The target is a STAS domain-containing protein from Ectothiorhodospira.

Target sequence: MSEAHLESADRGLRLVGELTQETVPGLWAESQKRFKEGQGGCRVDLSGVTRTDSAGVALLVEWMRLCGGPQGGLRFVGVPDRMWDLVRLSDLDGVMPLERDD

Starting minibinder: SEAEKRRAIQELFLRFRALELKVFELKARKKTIDPEERRAKARDLLAKLDDVEAKLIAVGASDENLEMVRDNKAVAKALIQ

Structure prediction before any mutation:
């Protein structure tokens, strides 16, 4: 059974679990108000993501849109290798605000 | 130019990702949504996915890009049934 949840984190959110077409719609619904009102912070920590598919990338893109697009200030940290692969395969690596681990 | 092609593909793929999420949201409502409403929404999403696919083909998007779109179209088609 796929599970995922959002946690509050310093200056933003932390995403934990598996990002699949089964878990992503719930995560999206839970998070929308936070990002639309600017209450989601400026970063999302992905280091707790254990598995992702295409639905995970779609979630990150829509969070980015809610926060003003690629230049809107939202950043993704702790990005799993699989997520990098999916973003590159869709030619979005130049527009997604993904950070290498610091 | 190659830069213009890359930007066109990126823009189309951002559109695709928005549609993709909507397909997954509709699928998550499958058990509770009125079946005729589900089918109508799925047909609308599929039409938009067809348009994005056609534009991606026209600008020369990779087979990998097209496969992602086609996979999501299959999910939308199943929601029409």

All structures and binding effects here come from computation, not measurement.

What happens when the binder takes the swap E20D? It is predicted to bind worse than the starting design, which remains the parent, the best design so far. Glu20, on the binder's first helix, hydrogen-bonds to the target's Ser54 and rests against Ala58. Aspartate keeps the charge but is a carbon shorter, so it may not reach the serine.

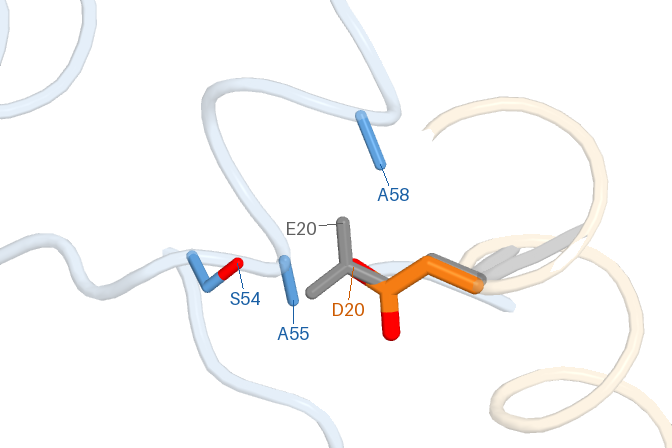
E20D laid onto the parent's pose, with the old side chain gray, the new one orange and target Ser54, Ala55 and Ala58 blue. Only one of the repeated predictions is pictured each time, with dashes for its possible hydrogen bonds; a bond that most other predictions lack is treated as absent in the text.

How does E64R, on the third helix, fare? By the model, this variant is less likely to bind. The parent's Glu64 lies against the target's Leu89, whereas the arginine variant cannot be placed reliably. Its extra length or positive charge may be unwelcome here.

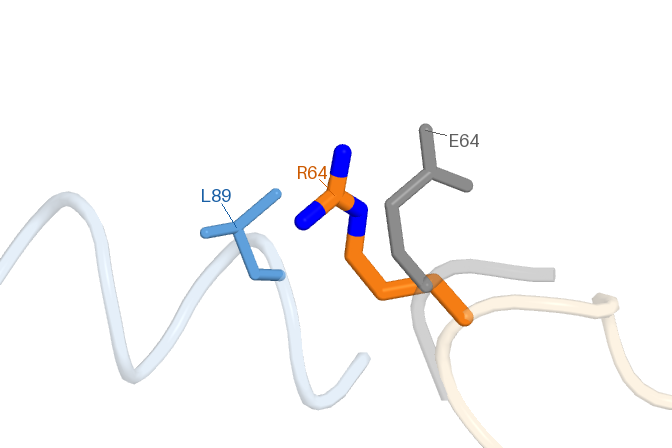
E64R beside the target's Leu89.

What does K27Y do? Predicted binding gets worse. Lys27, late in the first helix, hydrogen-bonds to Gln21 in a target loop, and with tyrosine no convincing complex forms. A stiff ring probably cannot position its polar group as the flexible lysine does.

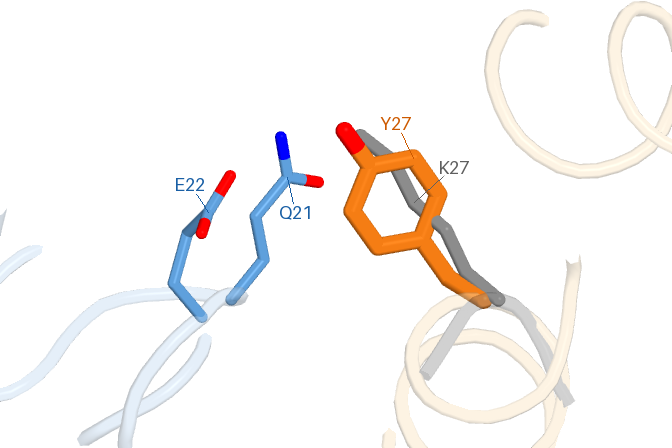
K27Y with target residues Gln21 and Glu22.

Does A18L, in the middle of the first helix, change anything? Yes, the design is predicted to bind worse. Ala18 only grazes the target's Glu62 and Arg65, and the leucine variant's placement is uncertain. A larger hydrophobic group is plausibly a poor neighbor for these charged side chains.

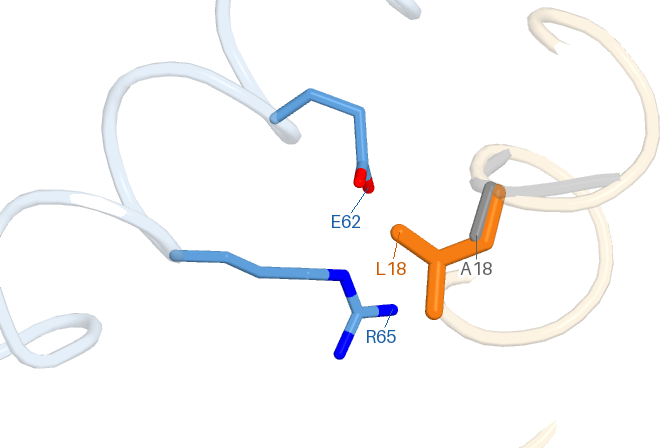
A18L overlaid on the parent's pose, near target Glu62 and Arg65.

What follows from F13D? The model makes binding far less likely. Phe13 of the first helix presses on the target's Ser90, while the aspartate variant finds no settled position. The likely cost is losing a broad nonpolar surface and putting a charge where water has limited access.

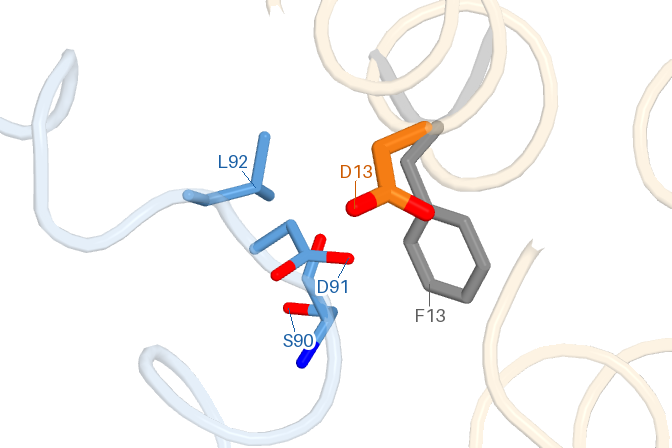
F13D set on the parent's pose, with target Ser90, Asp91 and Leu92.

How does E20W compare with the parent? It is predicted to bind far worse, and no dependable arrangement emerges. Tryptophan probably crowds the spot where the binder's Glu20 meets target Ser54 and Ala58, and it cannot accept a hydrogen bond as a carboxylate does. Together with E20D, this suggests that both reach and shape matter.

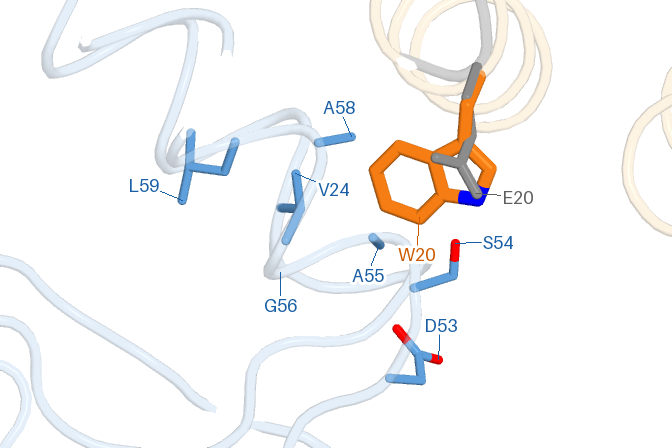
E20W placed on the parent's pose, among target residues including Asp53, Ser54, Ala55 and Ala58.

What is the effect of L21Y? Binding becomes less likely, by the model. Leu21, on the first helix, nestles against the target's Trp28 and Glu62, but the tyrosine variant does not dock convincingly. The space seems to suit a compact, branched side chain more than a long, flat one.

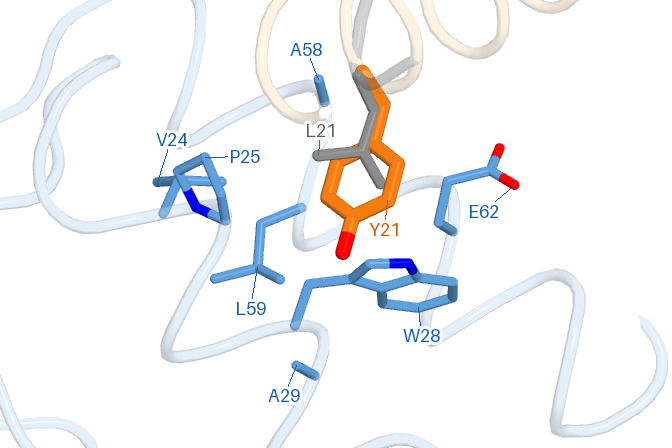
L21Y superimposed on the parent's pose, near target Pro25, Trp28, Leu59 and Glu62.

And F24Y, a turn further along? This design is predicted to bind better and becomes the parent. Tyr24 leans on the target's Gln21 and Ala55 just as Phe24 did, so the contacts do not explain the gain. Perhaps the hydroxyl suits partly polar surroundings while the ring preserves the fit.

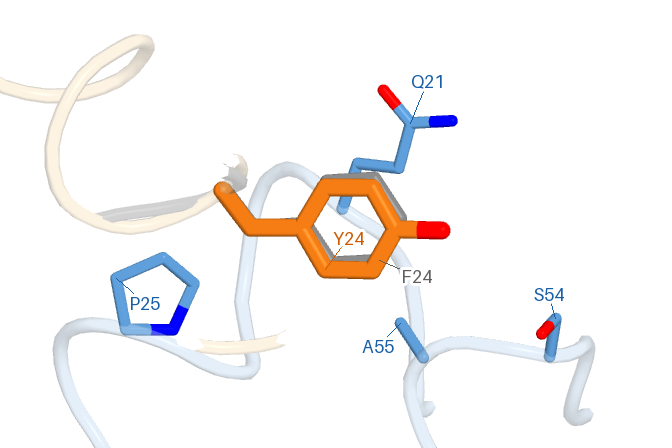
F24Y with target Gln21, Pro25, Ser54 and Ala55.

With Tyr24 in the binder, what does Q10L do? It leaves the design far less likely to bind, by the model. Gln10, early in the first helix, hydrogen-bonds to the backbone of target Asp91 and touches Val95. Leucine's side chain cannot make that bond, which may be why the variant has no well-defined place on the target.

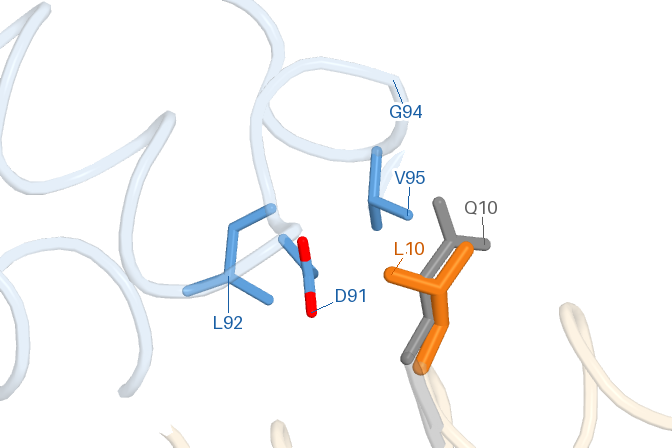
Q10L beside target Asp91, Leu92, Gly94 and Val95.

How does the trial of F13W turn out? Predicted binding is far worse. In this parent, Phe13 fits against the target's Ser90 and Leu92, and with tryptophan the docking becomes unreliable. Since aspartate also fares badly, the site appears to need a nonpolar group of about phenylalanine's size.

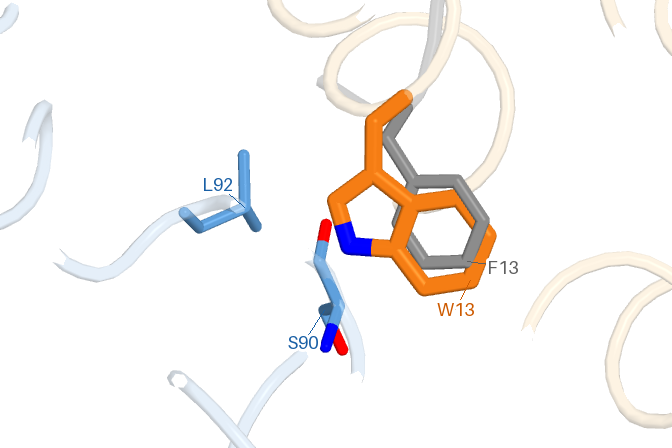
F13W laid over the parent's pose, with target Ser90 and Leu92.

What comes of N65Q, on the third helix? The design is far more likely to bind, by the model, and the swap is carried forward. Asn65 hydrogen-bonds to the target's Asp91; Gln65 keeps that partner and also bonds to the backbone of Leu89. The extra carbon probably supplies the reach. Elsewhere, binder Gln10 settles against target Asp91, while binder Leu14 loses touch with target Val61.

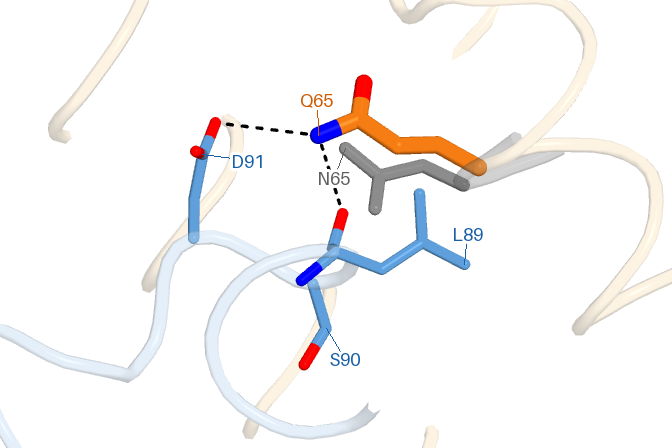
N65Q with the target's Leu89, Ser90 and Asp91.

Where does E25K leave the design? It is predicted to bind worse, so Glu25 stays. Either side chain at this first-helix position lies against the target's Trp28, and binder Gln65 even gains packing with target Leu89. The contacts leave the decline unexplained, though the reversed charge is a possible cause.

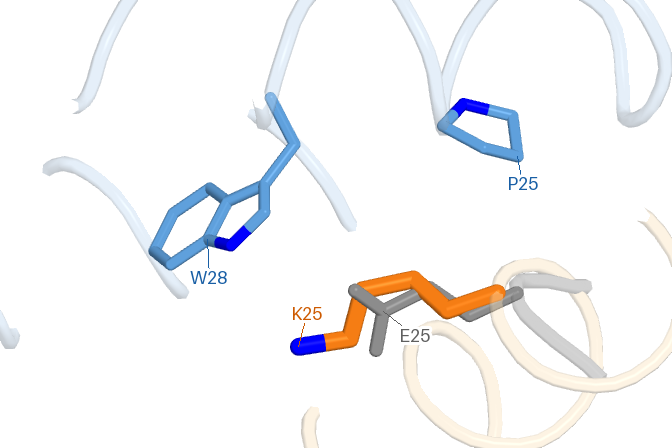
E25K next to target Pro25 and Trp28.

What about L14Q? The model rates this variant less likely to bind. Leu14, in the first helix, contacts the target's Leu92 and hydrogen-bonds through its own backbone to Arg65. Gln14 merely brushes these and nearby target residues such as Val61 and Val95. A polar amide is presumably a poor match for this largely hydrophobic patch.

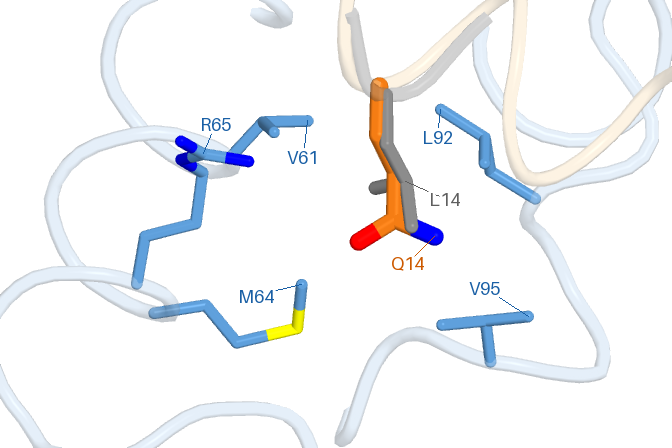
L14Q amid target Val61, Met64, Arg65, Leu92 and Val95.

How does the binder respond to A18K? It is predicted to bind better, and Lys18 joins the parent. Where alanine hardly reaches the target, lysine lies against Glu62; binder Gln65 also picks up packing with target Leu89. Leucine fared worse here in an earlier parent, so attraction to the glutamate's negative charge is a likelier explanation than size alone.

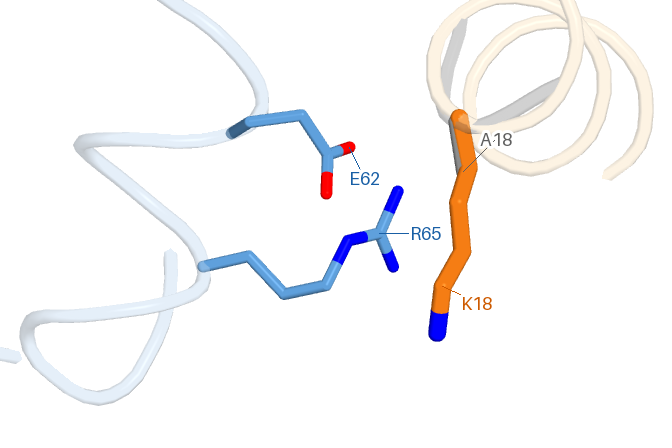
A18K with target Glu62 and Arg65.

What difference does E64N make? Predicted binding is about the same, and the parent keeps Glu64. Asn64 still rests on the target's Leu89, although binder Gln65 loses its packing there. The negative charge thus seems dispensable, which suggests that arginine's trouble lies in its own bulk or positive charge.

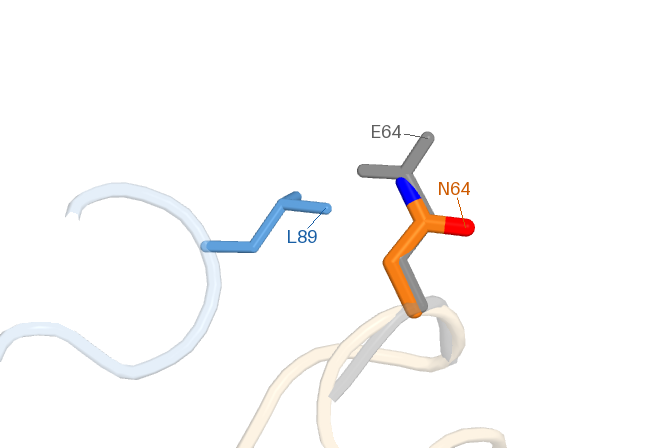
E64N beside target Leu89.

What results from R17F, in the middle of the first helix? By the model the design is more likely to bind, and the swap is kept. Arg17 hydrogen-bonds to the target's Ser54 and Ser90 while lying across Val57, Ala58 and Val61. Phe17 gives up those bonds, keeps the nonpolar contacts and also presses on Ser90 and Leu92. An uncharged ring is probably easier to bury in this hydrophobic patch.

Other contacts shift too. Binder Gln10, Leu14 and Met68 gain packing with target Leu92, Val61 and Ser54, respectively. Binder Glu20 and Met68 part from target Ala58 and Ser90, respectively, and binder Gln65 loses its hydrogen bond to target Asp91.

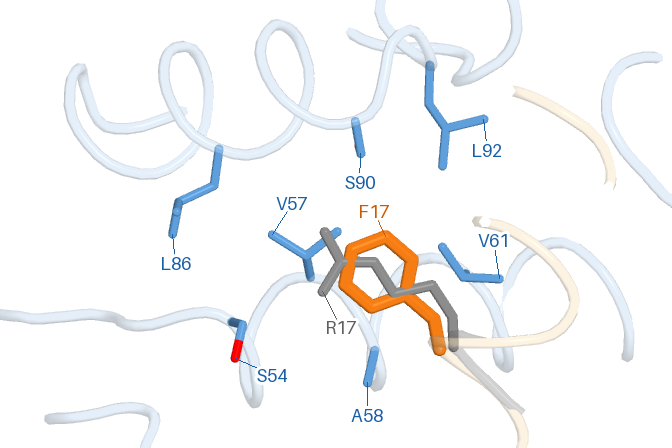
R17F among target Ser54, Val57, Ala58, Val61, Leu86, Ser90 and Leu92.

The best design of the series carries F24Y, N65Q, A18K and R17F, and is predicted to bind far better than the starting design.

Its sequence: SEAEKRRAIQELFLRFFKLELKVYELKARKKTIDPEERRAKARDLLAKLDDVEAKLIAVGASDEQLEMVRDNKAVAKALIQ

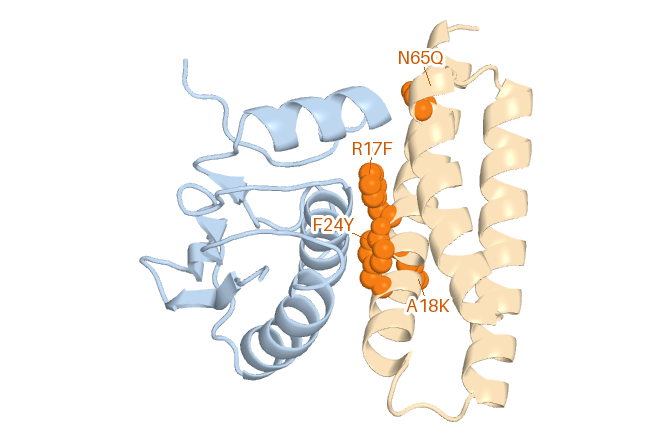
The whole final complex, with the target pale blue, the binder pale orange and the side chains changed by R17F, A18K, F24Y and N65Q as orange spheres.

For this target, the predictions favor a helix with a closely fitted hydrophobic center. The binder's Phe13, Leu14 and Phe17 cover the target patch around Val57, Val61, Ser90 and Leu92. Further along, binder Leu21 meets target Trp28, and binder Tyr24 meets target Gln21, Pro25 and Ala55.

Around that center, they favor polar side chains with enough reach: glutamines at binder positions 10 and 65 for the target backbone at Asp91 and Leu89, glutamate at 20 for Ser54, and lysines at 18 and 27 for Glu62 and Gln21. Binder position 64 accepts either glutamate or asparagine.

The predictions argue against aspartate at binder position 13 or glutamine at 14, larger rings at 13, 20 or 21, tyrosine at 27, leucine at 10 or 18, a shortened acid at 20, and long, positively charged side chains at 25 or 64.